Engineer: The surface this antibody Fv covers on its target, an amino acid-binding protein, is mostly helical, with some loop.

The target sequence is: MNIESITKVTQDIVLEGNKPAKEVAQTIGKPYSTLLREINPFDDNAKLGAGTLMDILKATNEVRPLEYIAQCIGYTLKPRVN

The starting design is: VH: QVQLQESGPGLVKPSETLSLTCTVSGFSMELSGLHWVRQAPGKGLEWLGVINDLGQTKYNTPFTSRLTISVDTSKNQFSLKLSSVTAADTAVYYCARNYVGGEFHWGQGTLVTVSS VL: EIVLTQSPDFQSVTPKEKVTITCRASQSVFYSLHWYQQKPDQSPKLLIKHASELLSGIPSRFSGSGSGTDFTLTINSLEAEDAATYYCQQDSGYRWTFGQGTKLEIK

Predicted structure:
């Protein structure tokens, strides 16, 4: 598994999710063009930071990128009990 | 409603350039990418490459010297050019996109025959 | 390159029986494995995305399972209209790969 895959999974939830991508950018406090560059798997210089990833997960309510990371290191996710 | 439609000549002579256009309607362009796929008669599906709205591309390795994929965002059009064709390039050519609005879309396909 | 190997290549099946088609990836594709049905002279039709998510309008007799490298498409009670070629496809990391296809025929 590689860095392109985590960036691709993150791009998928931002662009294909229930919330418009511009609204995601607004919610996380980033310019739309900056968000697009950071989640662009075609850009070898794209740098998706852990803080931005956290913000995207919260803004979209999607866990797939986090599940991808967990599986890469041999773990699975469970929702918190509450 | 998103729709994709391939168009172009159905017959191309050997050694010439195969040129196709995919016209996309019912959406705004996104960075998820538009893919080209082909299928030779009686054979399986073969991925050719992908392009996004910014014109960034990735090509399947065997095609890197012959394939050019481009986009004209003002016309909502994507293009494929395959140079130096042979009979082995005879196939149905598809454009396809996985994740536009949570939906998955393929064009209907267009047969291109490479023959003298 | 990620190679997808389907099994079997061909199967002749009696109606109402259960059909299982497998797809094995040469390296992990996470859940980024999708299943298509293709009938003659038609575009591929997506049945299942992300290993197990059945598309709207697809009959419930179709199901998918797996993650990582080993994936299965199941048709629990085969109907005559299910005669087609089935492909697995992966899109982890933006390159697409297709399995070689599995042709199902009705006995």

Analyst: Every structure and binding effect here is predicted, and none is measured. HC and LC mark the binder's heavy and light chains, each numbered sequentially.

Engineer: True or false: HC Gln56Leu, in CDR-H2, strengthens predicted binding.

Analyst: False; predicted binding gets far weaker. The glutamine hydrogen-bonds to target Asn40 and lies against target Phe42, both in a loop. The variant has no reliable pose, but leucine cannot make that hydrogen bond, which probably matters.

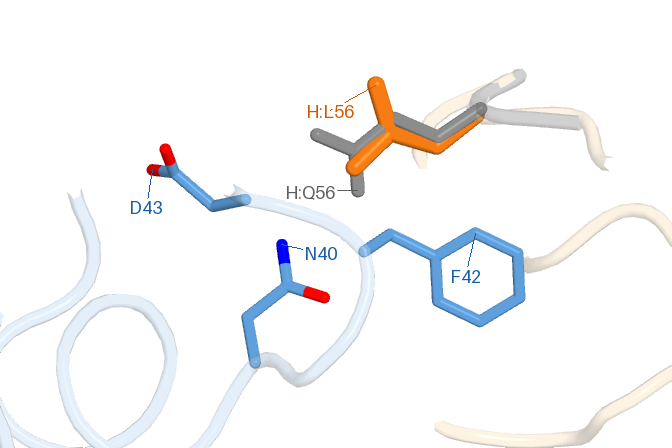
HC Gln56Leu laid onto the earlier pose, with the old side chain gray, the new one orange, and target Asn40, Phe42 and Asp43 blue. Dashes in these pictures mark polar contacts in a single prediction; the description keeps to bonds found in a majority of the models.

Engineer: How would you characterise the impact of LC Asp91Lys, in CDR-L3, on the bound state?

Analyst: The modelled bound state is greatly destabilised. Aspartate forms a salt bridge with target Lys8. The variant's placement is uncertain, but reversing the charge plausibly turns attraction into repulsion.

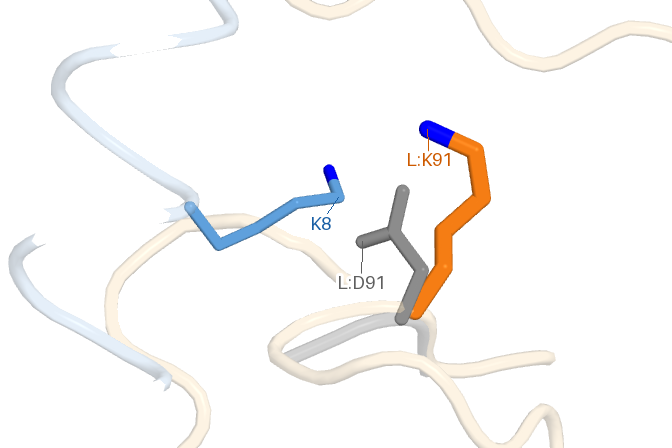
LC Asp91Lys laid onto the earlier pose, beside target Lys8.

Engineer: Hypothetically, would LC Phe30Gln, in CDR-L1, make binding worse or better?

Analyst: Far worse, by prediction. The ring rests on a helical patch of target Arg64, Glu67, Tyr68 and Gln71. Glutamine yields no dependable pose, and is probably too polar and flexible to replace that packing.

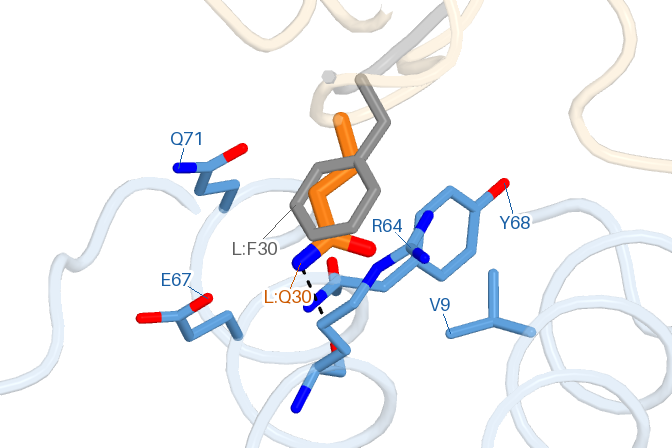
LC Phe30Gln with target Val9, Arg64, Glu67, Tyr68 and Gln71.

Engineer: True or false: LC Phe30Tyr improves predicted binding.

Analyst: False; computed binding weakens. Tyrosine keeps the ring, which may be why it costs less than glutamine, but its hydroxyl may suit the patch poorly. Its contacts cannot be assigned with confidence. The start remains the working design.

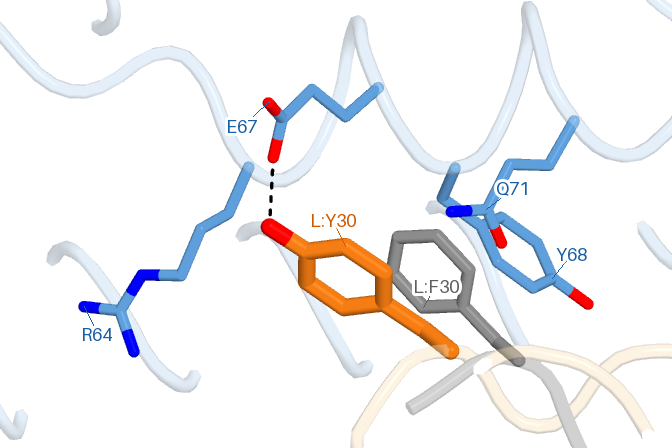
LC Phe30Tyr with target Arg64, Glu67, Tyr68 and Gln71.

Engineer: What does HC Val100Gly, in CDR-H3, do to the bound state?

Analyst: It stabilises the predicted complex. Valine has no consistent target contact, while glycine grazes target Lys8, Asp12, Leu15 and Glu16. The neighbouring HC Gly101 gains backbone hydrogen bonds to target Asp12 and Glu16, and HC Lys58 gains a salt bridge to target Asp44, though HC Tyr99 leaves target Glu16. Removing the branched side chain may let the loop settle against the helix. The working design takes this change.

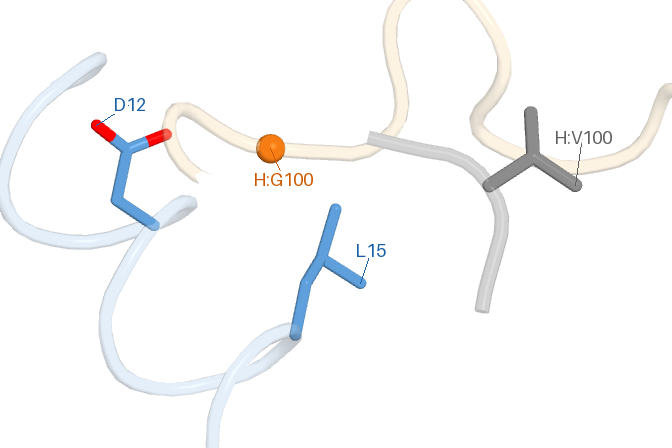
HC Val100Gly near target Asp12 and Leu15, with the old binder laid onto the new pose.

Engineer: Would LC Asp91Asn make this binder worse or better?

Analyst: Worse, in the prediction. The salt bridge to target Lys8 dwindles to a faint contact. Asparagine is close to aspartate in shape, so the missing charge is the likely cause.

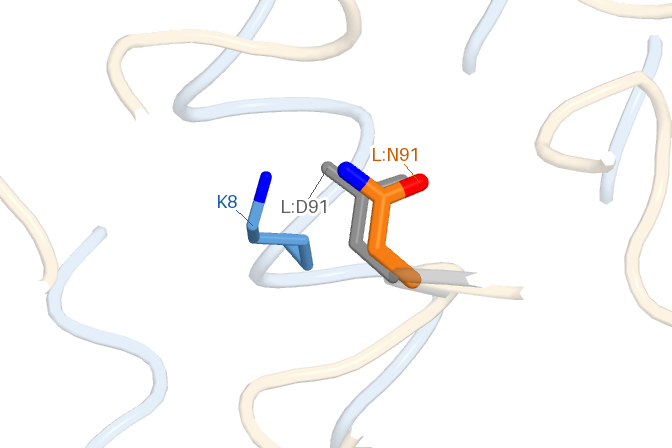
LC Asp91Asn beside target Lys8.

Engineer: True or false: HC Tyr99Leu, in CDR-H3, strengthens modelled binding.

Analyst: False; modelled binding falls sharply. In the working design, the tyrosine leans on target Leu15. The variant has no trustworthy pose. Since leucine is also hydrophobic, the ring's reach or flat shape may be what counts.

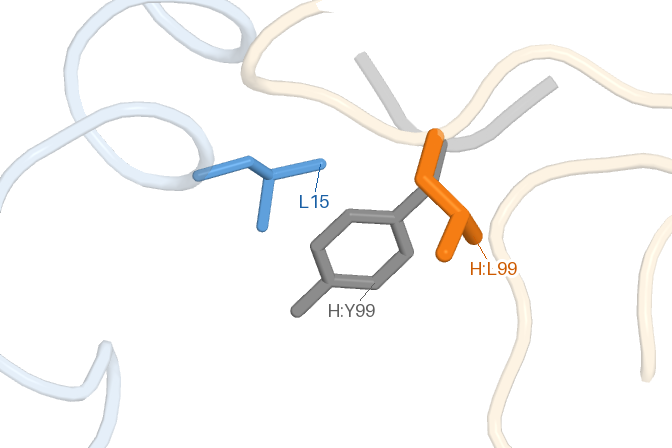
HC Tyr99Leu laid onto the earlier pose, beside target Leu15.

Engineer: How does LC His50Tyr, in CDR-L2, affect the bound state?

Analyst: The computed bound state is destabilised. Histidine only brushes target Glu16 and Arg64, and tyrosine's placement is unresolved. The larger ring might crowd the site, but such light contacts do not settle the cause.

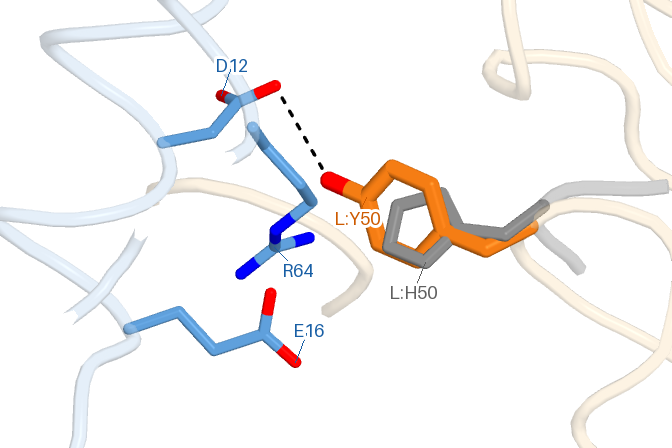
LC His50Tyr with target Asp12, Glu16 and Arg64.

Engineer: Hypothetically, would LC Tyr31Phe, in CDR-L1, make binding worse or better?

Analyst: Neither; predicted binding is about the same. Both rings skim target Glu67 and Gln71, although LC Phe30 loses its packing against target Arg64. The hydroxyl seems to add little here, and the working design keeps tyrosine.

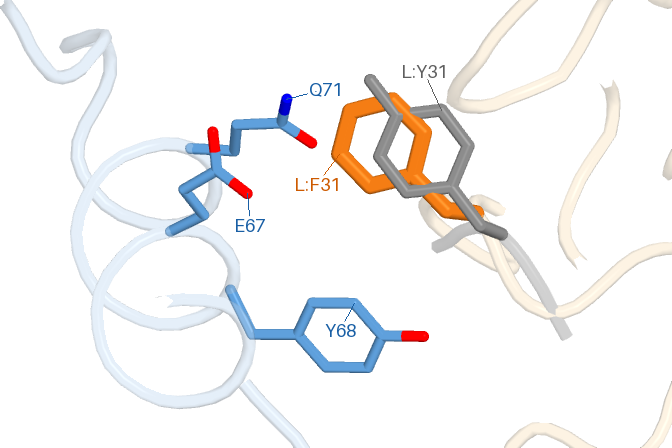
LC Tyr31Phe with target Glu67, Tyr68 and Gln71.

Engineer: True or false: HC Gly101Asn, in CDR-H3, strengthens predicted binding.

Analyst: False; it is predicted to be far weaker. Glycine's backbone hydrogen-bonds to target Asp12 and Glu16, whereas the variant cannot be placed reliably. A side chain may obstruct that close approach or alter the loop's shape.

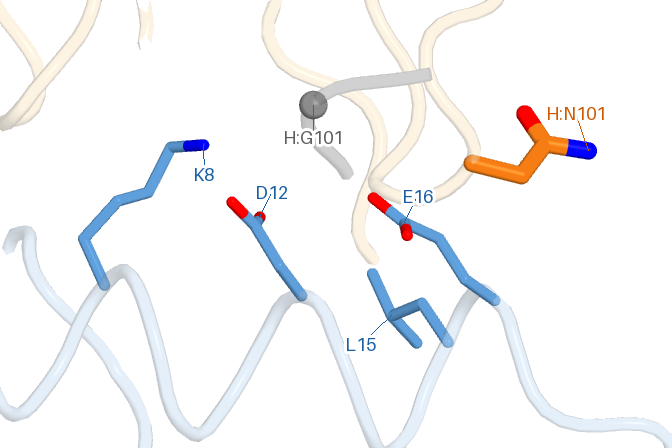
HC Gly101Asn laid onto the earlier pose, with target Lys8, Asp12, Leu15 and Glu16.

Engineer: How would you characterise the impact of LC Gly93Ser, in CDR-L3?

Analyst: The modelled bound state is about as stable as before. Glycine lightly touches target Lys8, and serine adds only a glancing contact with target Ser5, apparently too little to matter. Glycine stays.

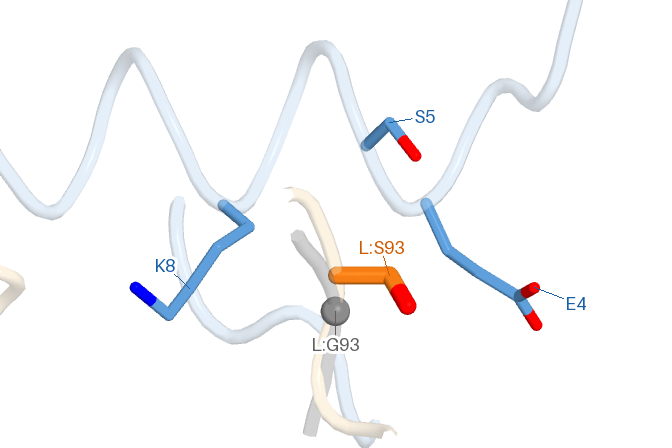
LC Gly93Ser with target Glu4, Ser5 and Lys8.

Engineer: Would LC Gly93Thr make binding worse or better?

Analyst: Better, by prediction. Where glycine only grazes target Lys8, threonine nestles against target Glu4 and Ser5. Its extra methyl group may fill space that serine cannot. HC Lys58 regains a salt bridge to target Glu4 that the start also has, and LC Asp91 gains a backbone hydrogen bond to target Lys8. Against that, LC Asp91 comes near the like-charged target Asp12, and LC Tyr94 loses its packing with target Glu4. Threonine joins the working design.

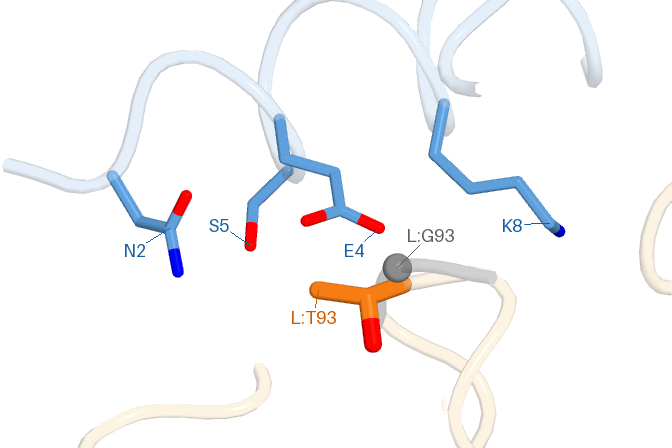
LC Gly93Thr with target Asn2, Glu4, Ser5 and Lys8.

Engineer: True or false: HC Lys58Asn, in CDR-H2, strengthens computed binding.

Analyst: False; computed binding gets much weaker. Lysine pairs with target Glu4 and lies along target Phe42, while the short, neutral asparagine scarcely reaches that ring. LC Thr93 also loses target Glu4, though LC Phe30 picks up target Val9. Both length and charge probably matter.

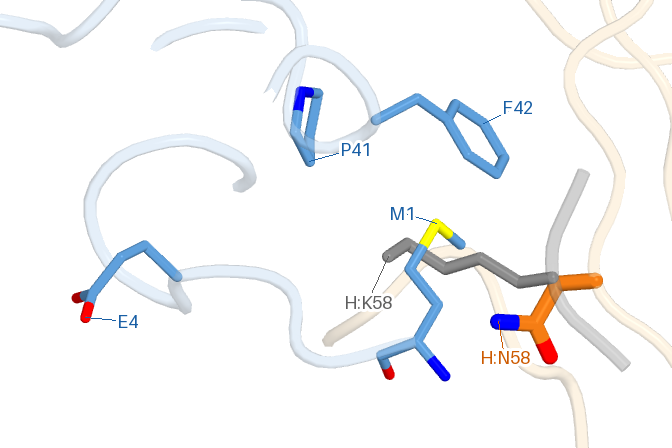
HC Lys58Asn with target Met1, Glu4, Pro41 and Phe42.

Engineer: What is the impact of HC Gly101Lys on the bound state?

Analyst: The predicted complex is destabilised. Lysine rests against target Glu16, but glycine's backbone hydrogen bonds disappear, as does one from HC Gly102 to target Glu16. HC Tyr99 also leaves target Leu15. Separating LC Asp91 from target Asp12 evidently does not compensate. As in the asparagine trial at this position, a side chain seems to displace useful backbone contacts.

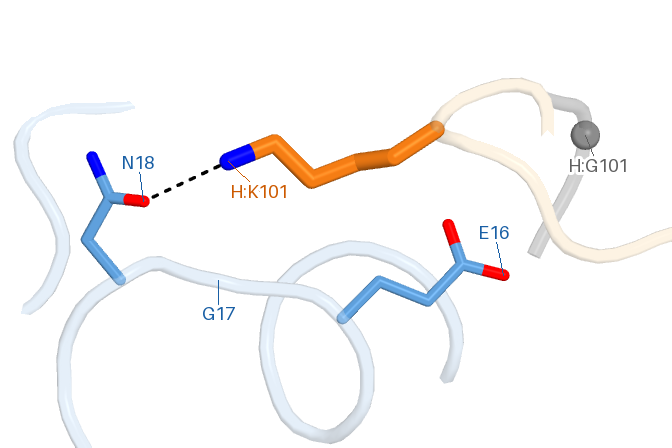
HC Gly101Lys near target Glu16, Gly17 and Asn18, with the old binder laid onto the new pose.

Engineer: Hypothetically, would LC Trp96Tyr, in CDR-L3, make binding worse or better?

Analyst: Better, as modelled. Tryptophan has no persistent target contact, and tyrosine just reaches target Lys8. Meanwhile, the LC Asp91 salt bridge to target Lys8 is lost, along with hydrogen bonds from the HC Gly102 backbone to target Glu16 and from LC Tyr94 to target Gln11. The contacts do not explain the gain. The change is carried forward.

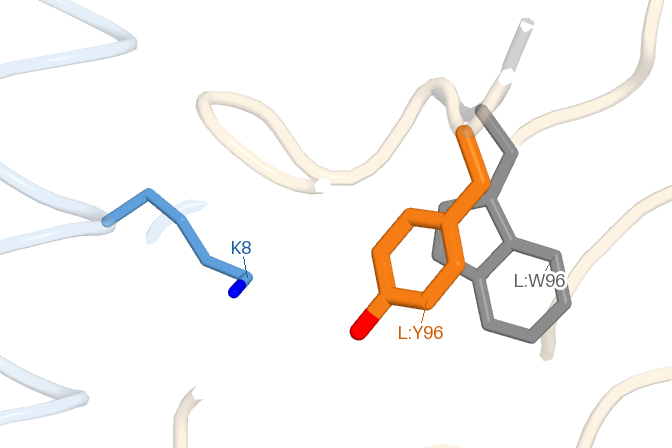
LC Trp96Tyr beside target Lys8.

Engineer: True or false: LC Phe30Val strengthens predicted binding.

Analyst: True, predicted binding improves. Valine gives up target Arg64 but still sits against target Glu67, Tyr68 and Gln71. Target Tyr68 gains hydrogen bonds with the LC Val29 backbone and LC Ser32, plus packing from LC Ser92. Being both compact and nonpolar, unlike glutamine or tyrosine, valine may let these neighbours close in. It is kept.

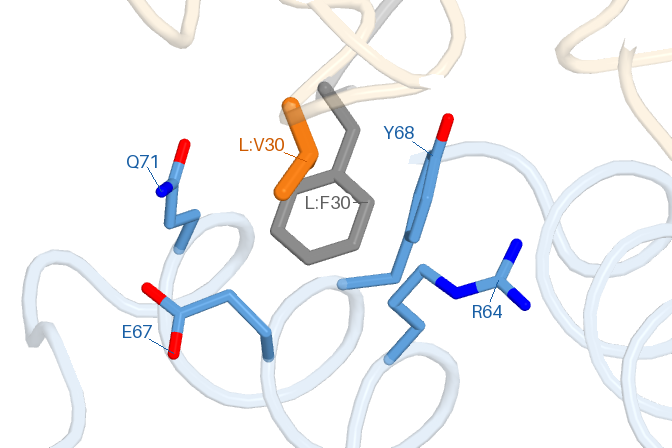
LC Phe30Val with target Arg64, Glu67, Tyr68 and Gln71.

Engineer: Which design ranks best overall?

Analyst: HC Val100Gly + LC Phe30Val + LC Gly93Thr + LC Trp96Tyr, predicted to bind far better than the start, with a confidently modelled interface.

Its sequence is: VH: QVQLQESGPGLVKPSETLSLTCTVSGFSMELSGLHWVRQAPGKGLEWLGVINDLGQTKYNTPFTSRLTISVDTSKNQFSLKLSSVTAADTAVYYCARNYGGGEFHWGQGTLVTVSS VL: EIVLTQSPDFQSVTPKEKVTITCRASQSVVYSLHWYQQKPDQSPKLLIKHASELLSGIPSRFSGSGSGTDFTLTINSLEAEDAATYYCQQDSTYRYTFGQGTKLEIK

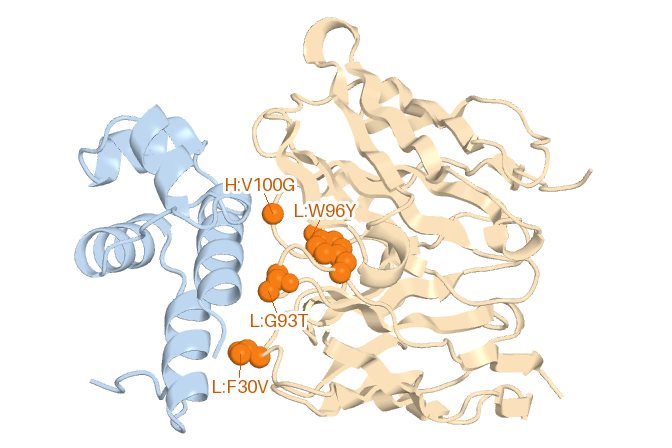
The whole final complex, with the target pale blue, the binder pale orange, and side chains differing from the start as orange spheres.

Engineer: What does this target want from a binder?

Analyst: Around target Phe42, the predictions favour HC Gln56, hydrogen-bonding to target Asn40, and the long, positive HC Lys58, reaching target Glu4. HC Val50, HC Asn52 and LC Tyr94 complete the packing around that ring. Along target Asp12 to Glu16, they favour glycines at HC 100 and 101 for backbone contact, with aromatic HC Tyr99 against target Leu15.

On the light chain, they favour a compact nonpolar side chain at LC 30 beside target Tyr68, threonine at LC 93 against target Glu4 and Ser5, and tyrosine at LC 96. Aspartate is preferred at LC 91, although its salt bridge is absent from the best design.

The predictions argue against asparagine or lysine at HC 101 or LC 91, leucine at HC 56 or HC 99, asparagine at HC 58, glutamine or tyrosine at LC 30, and tyrosine at LC 50.